# Designing a minibinder for a DUF6841 domain-containing protein

Our target is a DUF6841 domain-containing protein from Leptolyngbyaceae.

Target sequence: MNDAFTNSKTIASDPLILETFQDYAEAFETLDPSVILPFYQYPAILISEQKPVKITNKIIGWAAFKIAMTRLKRRGYDHSKTESLEVRQVRDNLAIITGTVIRYKKDNSELERFDLNYTLRKVKSDWKIIVGTLLEVAEKSA

Starting binder: MTKAEKVEELKKLGKQGKQLAKDLVNLLFDQYSDSDEEFYLTEKDIKDIDESVLESHYQMAKKIVNS

The two are predicted to dock like this:
């Protein structure tokens, strides 16, 4: 069994997967729903500890992100940092990204922190988000 | 129009048989209410809604129902 050759060479992910997610994370900092919606394929679902948000079209998606981004702006959001991003391409057209996202105020104080799990599907030549999961992480130490 | 009046108008728009309008209104209510009761917001919940968010939802719901 030649698992070494298969594992080392066939596990590599399309570099566009990570690139797409990093572009999405940067775009999110604009707090403009219209800038981030092109990263999504409909239908998509956003999952958290609250009720899931099903995004079936651009109208619902715009409204969902308008609510979320307006709340973030009011709470003093300035920028994000993603950490420990791991990409796992599970099929030719399906990938999972895991990691952590930390949101900061302008003074670099931490606003909130999530474990993230995103599922992307390749549509033609583009990777699109179809599931986004953000689970709040308690601050480690006071 | 006050926030309370816009919320009442939104409820009416969400009940006029257009599924997209209902989904839009439910989205707003689900994001501001912890209640299991459909189409229910307390006075505190209504106060917490950002004016621009409420106005956007109101105008979008009107456009959907009237199209």
């Amino acid at each position: 069994m030649n698992d070494a050759f298969t594992n080392s060479k066939t596990i590599a992910s399309d570099p566009l997967i990570l690139e797409t997610f990093q572009d999405y994370a940067e775009a999110f900092e604009t707090l403009d729903p219209s800038v981030i919606l092109p990263f999504y394929q409909y239908p998509a679902i956003l999952i958290s500890e609250q009720k899931p948000v099903k995004i079936t079209n651009k109208i619902i998606g715009w409204a969902a992100f308008k609510i979320a981004m307006t709340r973030l702006k009011r709470r003093g959001y300035d920028h994000s940092k993603t950490e420990s991003l791991e990409v796992r391409q599970v099929r030719d057209n399906l990938a999972i990204i895991t990691g952590t996202v930390i949101r900061y105020k302008k003074d670099n104080s931490e606003l909130e922190r999530f474990d993230l799990n995103y599922t992307l599907r390749k549509v033609k030549s583009d990777w699109k988000i179809i599931v986004g999961t953000l689970l709040e992480v308690a601050e480690k130490s006071a | 129009m006050t926030k309370a009046e816009k919320v009442e108008e939104l409820k009416k728009l969400g009940k006029q048989g257009k599924q997209l309008a209902k989904d839009l209104v439910n989205l707003l209510f689900d994001q501001y209410s912890d209640s299991d009761e459909e189409f229910y917001l307390t006075e505190k919940d209504i106060k917490d809604i950002d004016e621009s968010v409420l106005e956007s939802h109101y105008q979008m719901a009107k456009k959907i129902v009237n199209s």

Every structure and effect we discuss comes from prediction, and real binding may differ.

## 1. D30E

We begin with D30E, which is computed to be strongly unfavorable against the starting design, our incumbent. In the binder's second helix, D30 rests against the target's K51 and forms a salt bridge with it. Glutamate keeps the charge and adds one methylene, yet it holds no consistent contact, and the binder shifts. This pairing seems to depend on length as well as charge, so we keep aspartate.

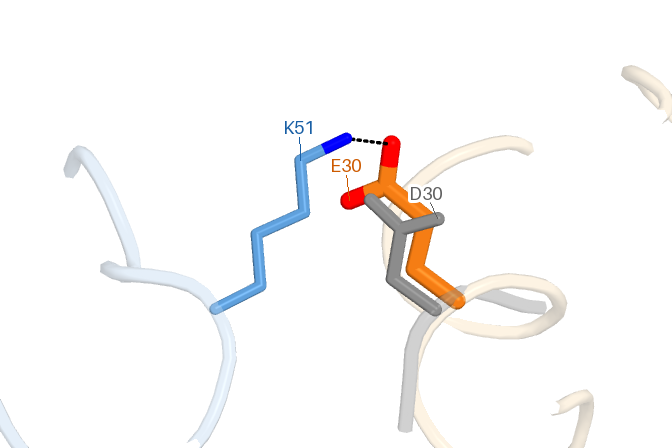
D30E beside the target's K51, with the old side chain in gray, the new one in orange and target residues in blue. Here and below, any dashes link polar atoms that lie close in one sampled model; the text goes by what most predictions agree on, which may be fewer bonds.

## 2. Y32G

Two residues along, Y32G is also computed to be very unfavorable. The binder's tyrosine lies against the target's R71, and with glycine the complex can no longer be modelled reliably. An aromatic ring offers arginine a broad surface to lean on. Glycine offers none, and it may loosen the helix too.

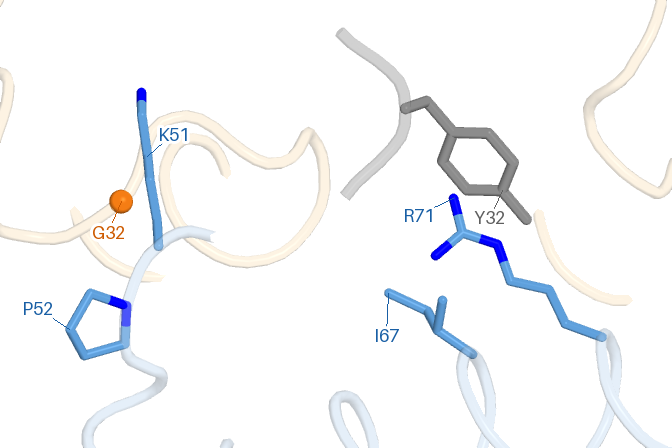
Y32G overlaid on the incumbent's pose, near target residues K51, P52, I67 and R71.

## 3. Y32D

At the same position, Y32D comes out heavily unfavorable in the computation. You might expect aspartate to pair with the target's R71, but the tyrosine's contact gives way to an uncertain placement of the whole binder. Together with glycine, this suggests that the ring's bulk matters and that a complementary charge cannot replace it.

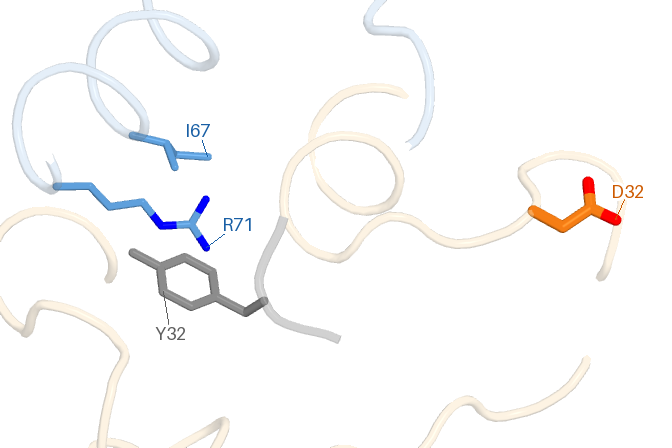
Y32D overlaid on the incumbent's pose, near target residues I67 and R71.

## 4. M60Y

Over in the binder's fourth helix, M60Y is computed to be unfavorable by a wide margin. Methionine nestles against the target's I59 and W62, whereas tyrosine leaves us without a dependable docking. A flexible, unbranched chain can mold itself to such nonpolar neighbors, and a rigid ring probably cannot. The starting design remains the incumbent.

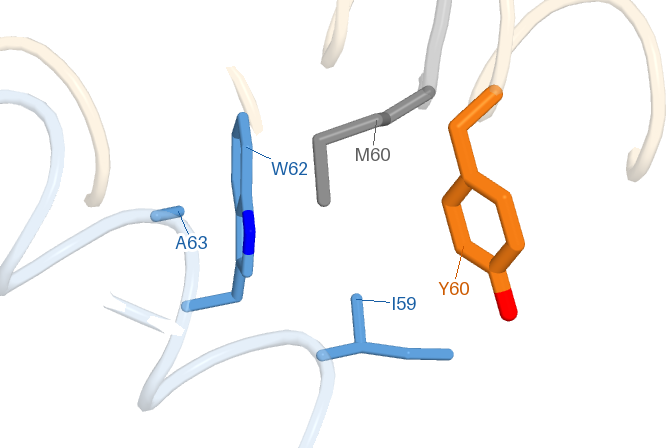
M60Y overlaid on the incumbent's pose, near target residues I59, W62 and A63.

## 5. S35T

Next is S35T, and this mutation is computed to be favorable. The serine, in a binder loop, only grazes the target's K51, and threonine makes no lasting contact at all. The contacts therefore don't explain the gain, although a branched side chain might restrain the loop. This mutant becomes the incumbent.

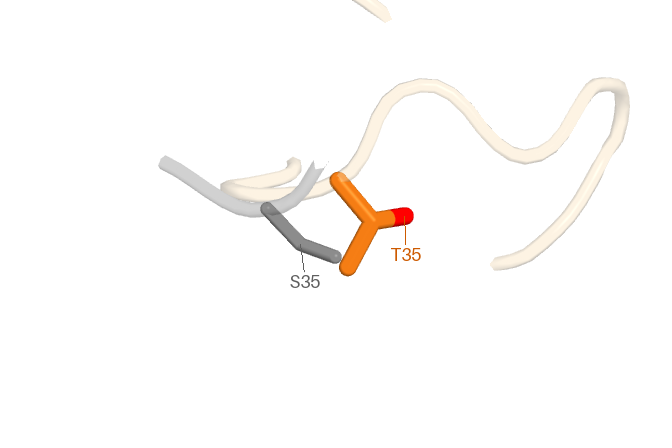
S35T, with no target residue near enough to be drawn.

## 6. D50P

For D50P, the computed effect is sharply unfavorable. In the incumbent, D50 sits in the loop before the binder's fourth helix, touching the target's T70 and forming a salt bridge with its R74. With proline, no trustworthy complex emerges. Proline removes the carboxylate and the backbone NH while restricting the loop's shape, and we cannot separate those effects here.

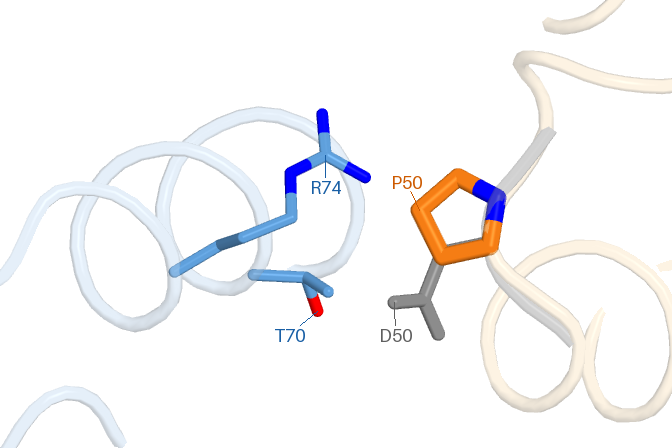
D50P overlaid on the incumbent's pose, near target residues T70 and R74.

## 7. L20W

Back in the second helix, L20W is computed to be strongly unfavorable. The binder's leucine meets the target's I59 and I60, a natural match of aliphatic side chains. Tryptophan turns up against the target's I47 and P52 instead, with the binder in another orientation. The indole is probably too large for the original spot, and its new contacts do not compensate.

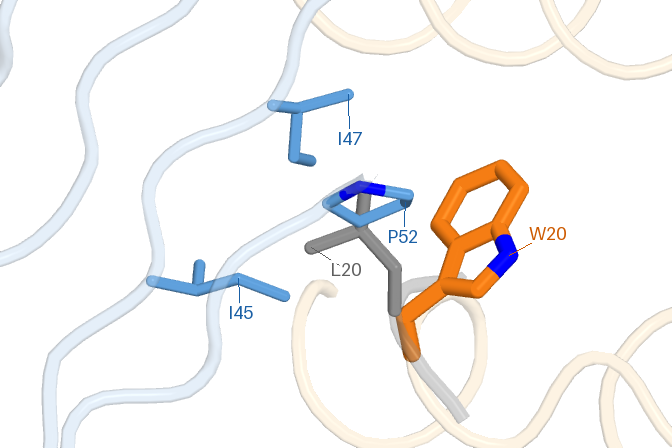
L20W with target residues I45, I47 and P52, the earlier binder superposed on the mutant's pose.

## 8. L27D

The computation finds L27D highly unfavorable. On the binder's second helix, L27 covers the target's A63 and A64, whose small side chains leave a shallow nonpolar surface. With aspartate, the binder's position becomes doubtful. The likely cost is burying a charge against methyl groups that cannot replace the water around it.

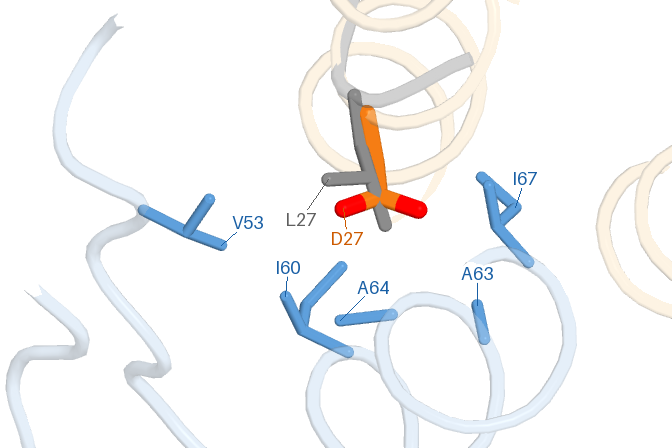
L27D overlaid on the incumbent's pose, near target residues V53, I60, A63, A64 and I67.

## 9. S52Y

S52Y, in the binder's fourth helix, is computed to have a large unfavorable effect. Serine just brushes the target's K66 and T70. Tyrosine appears in a different binding arrangement, against the target's R88, I96 and T98, with a hydrogen bond to T98. Notice that the mutated residue gains contacts while the design does worse. Perhaps the original arrangement has room only for something small here.

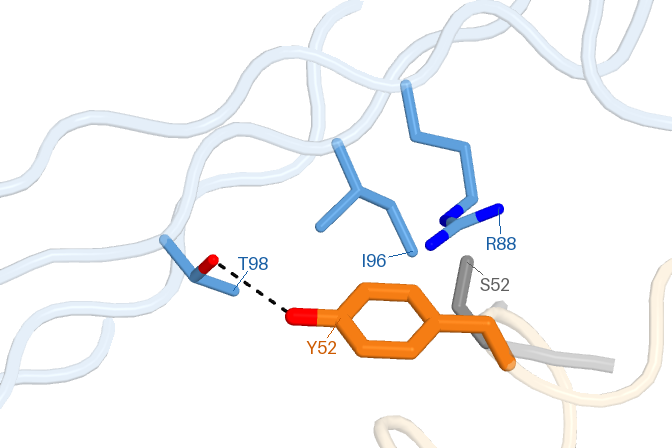
S52Y with target residues R88, I96 and T98, the earlier binder superposed on the mutant's pose.

## 10. L27Y

We return to position 27 with L27Y, computed to be very unfavorable. Where the binder's leucine fits over the target's A63 and A64, tyrosine yields no convincing complex. Since both a short, charged residue and a large aromatic one do badly, the site appears to select for leucine's moderate size and nonpolar character together.

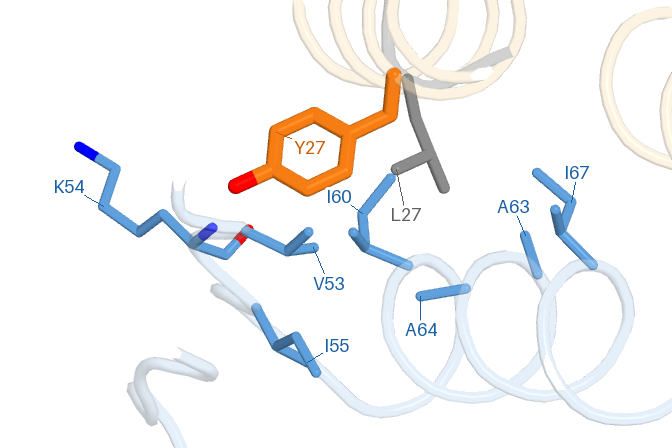
L27Y overlaid on the incumbent's pose, with nearby target residues including V53, I60, A63, A64 and I67.

## 11. V53D

A large unfavorable change is computed for V53D. The binder's valine, in the fourth helix, sits against the target's I67 and T70. Aspartate keeps both neighbors and adds a salt bridge to the target's K66 and a hydrogen bond to T70. Across the interface, however, the binder's Y32 loses the target's R71. That loss, along with a charge beside isoleucine, plausibly outweighs the new bonds. We stay with the S35T incumbent.

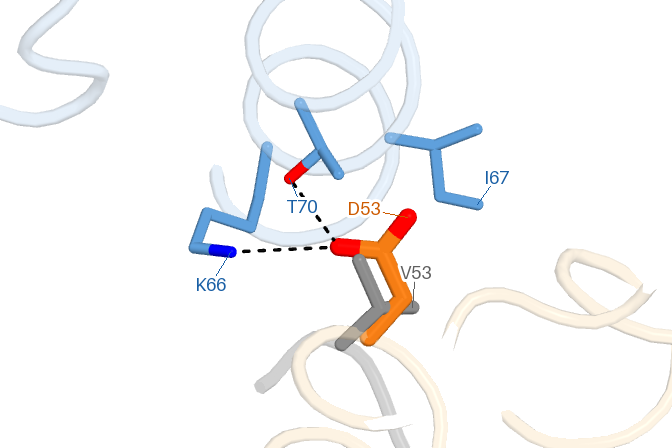
V53D with target residues K66, I67 and T70.

## 12. D34S

Now take D34S, which the computation scores as favorable. Neither aspartate nor serine at this binder loop position keeps a regular contact with the target, so the interface offers no direct explanation. Removing a charge from an acidic loop may change its preferred shape, but that is a guess. The incumbent now carries D34S/S35T.

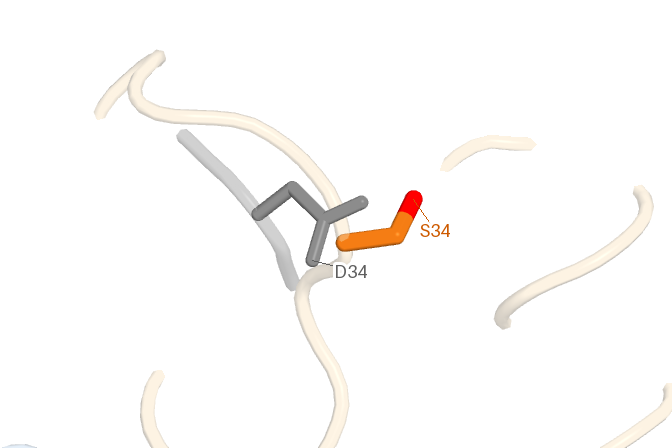
D34S, with no target residue close enough to appear.

## 13. D50P

On this new background, D50P is again computed to be strongly unfavorable. The binder's D50 now touches only the target's T70, yet proline still leaves the docking unresolved. Because this incumbent lacks the salt bridge to the target's R74, losing that bridge cannot explain both results. Proline's effect on the backbone, or the lost T70 contact, is a likelier common cause.

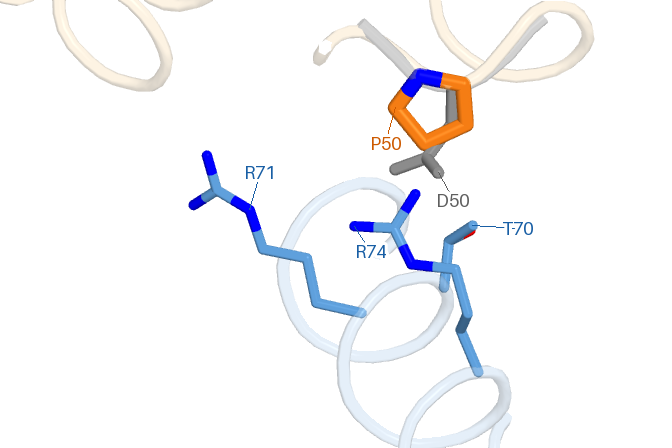
D50P overlaid on the incumbent's pose, near target residues T70, R71 and R74.

## 14. Q31L

Q31L is computed to be deeply unfavorable. In the binder's second helix, glutamine lies along the target's I67 and hydrogen bonds to its R71 through both backbone and side chain. With leucine, the model finds no reliable placement. Leucine could suit the isoleucine, but it has no amide to offer arginine, so the polar tip is probably what we are missing.

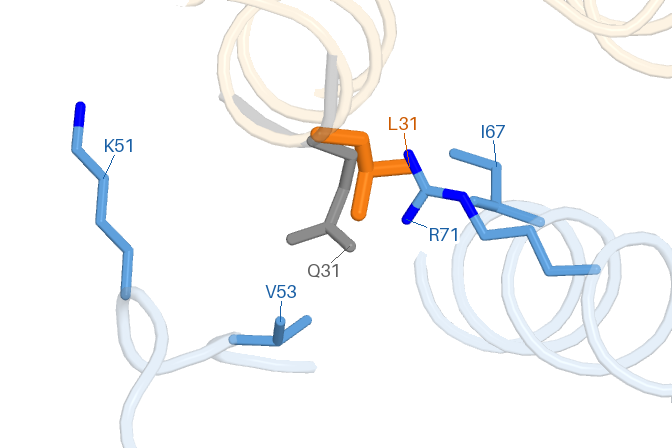
Q31L overlaid on the incumbent's pose, near target residues K51, V53, I67 and R71.

## 15. D23I

With D23I, the computed outcome is unfavorable, and greatly so. This aspartate in the binder's second helix makes only glancing contact with the target's I60. Isoleucine sounds like a good partner for another isoleucine, yet the complex becomes uncertain. So light a contact does not explain the result, though a beta-branched residue may disturb the helix.

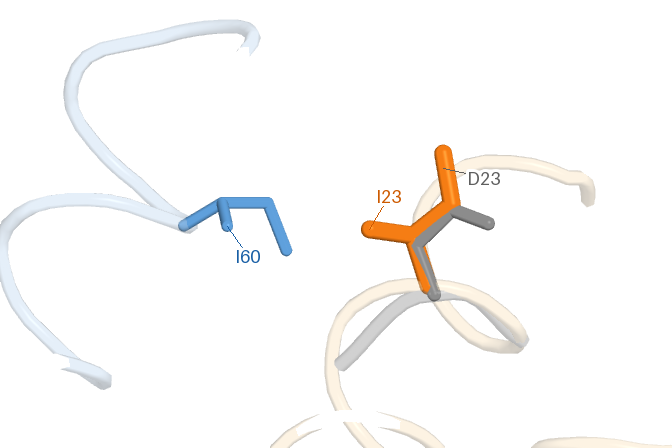
D23I overlaid on the incumbent's pose, near the target's I60.

## 16. H57F

In the binder's fourth helix, H57F is computed to be favorable. Histidine contacts the target's A63 and I67, and phenylalanine keeps those same partners. Both are nonpolar, with nothing to offer histidine's ring nitrogens, so a slightly larger hydrocarbon ring probably suits them better. We carry D34S/S35T/H57F forward as the incumbent.

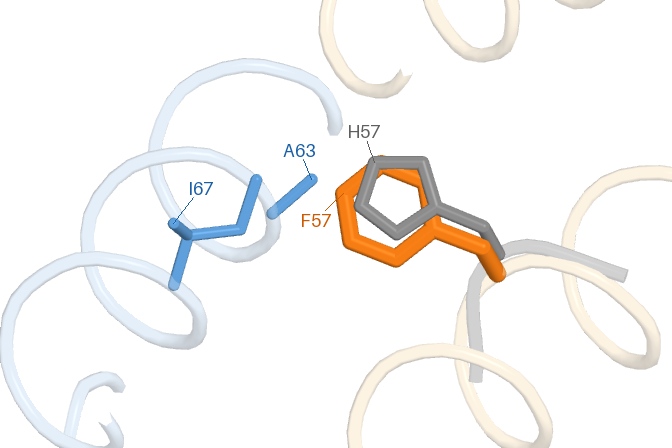
H57F with target residues A63 and I67.

## 17. F57W

Enlarging that ring with F57W is computed to be strongly unfavorable. Tryptophan retains the target's A63 and I67 and also reaches its K66, but the binder's V53 loses hold of I67. The larger ring seems to displace its own neighbor. Of the residues seen here, phenylalanine appears to fill the space without crowding it, and it stays.

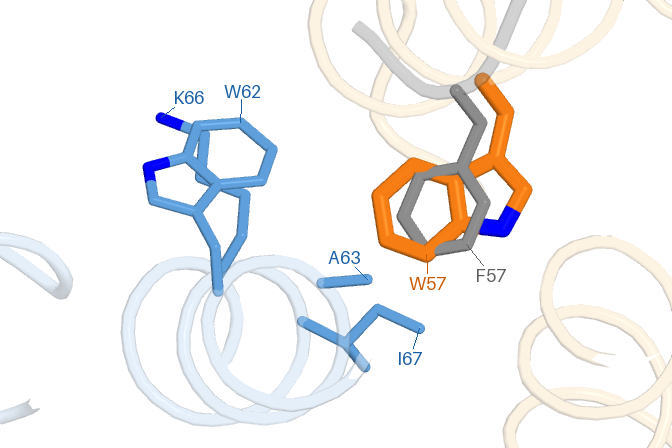
F57W with target residues W62, A63, K66 and I67.

## 18. D48E

D48E is computed to be essentially neutral. In the binder's third helix, aspartate and glutamate alike only skim the target's R74. The same swap is costly at position 30, where a salt bridge is at stake, but this loose contact seems to tolerate the extra length. The incumbent keeps D48.

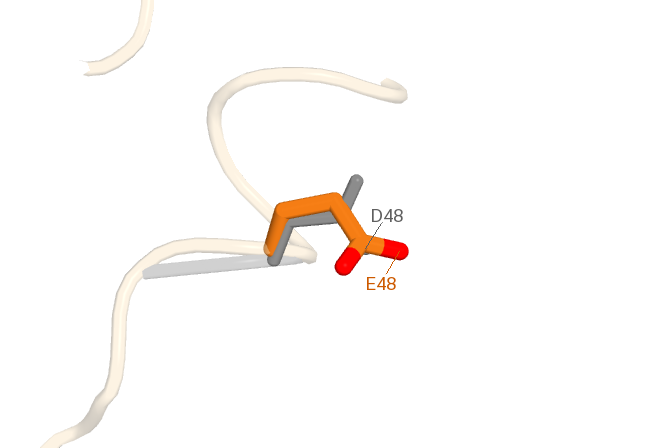
D48E, with no target residue within drawing distance.

## What the predictions favor

The best design is D34S/S35T/H57F, computed to be far more favorable than the start, with a confidently predicted interface.

Final binder: MTKAEKVEELKKLGKQGKQLAKDLVNLLFDQYSSTDEEFYLTEKDIKDIDESVLESFYQMAKKIVNS

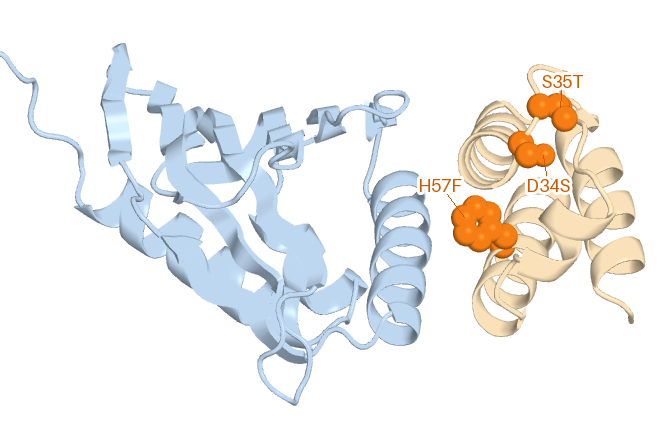
The final complex, with the target in pale blue, the binder in pale orange and the side chains changed by D34S/S35T/H57F as orange spheres.

The predictions favor closely fitted nonpolar side chains over the target's helical surface from I59 to I67. On the binder's second helix, L20 and L24 meet the target's I60, and L27 covers its A63 and A64. On the fourth helix, V53 and F57 share the target's I67, while S56 and the flexible M60 meet its W62.

Around that patch, the favored binder residues are a short acid at 30 for the target's K51, and glutamine at 31 with an aromatic ring at 32 for its R71. Aspartate is worth keeping at 23 and at 50, and so is a small residue at 52. Serine at 34 and threonine at 35 help in the model without consistently touching the target.

The predictions argue against charges at binder positions 27 and 53, proline at 50, and bulkier side chains at 20, 27, 52, 57 and 60. On this target, they favor improving the chemistry of an existing contact over gaining new ones that disturb the surrounding fit.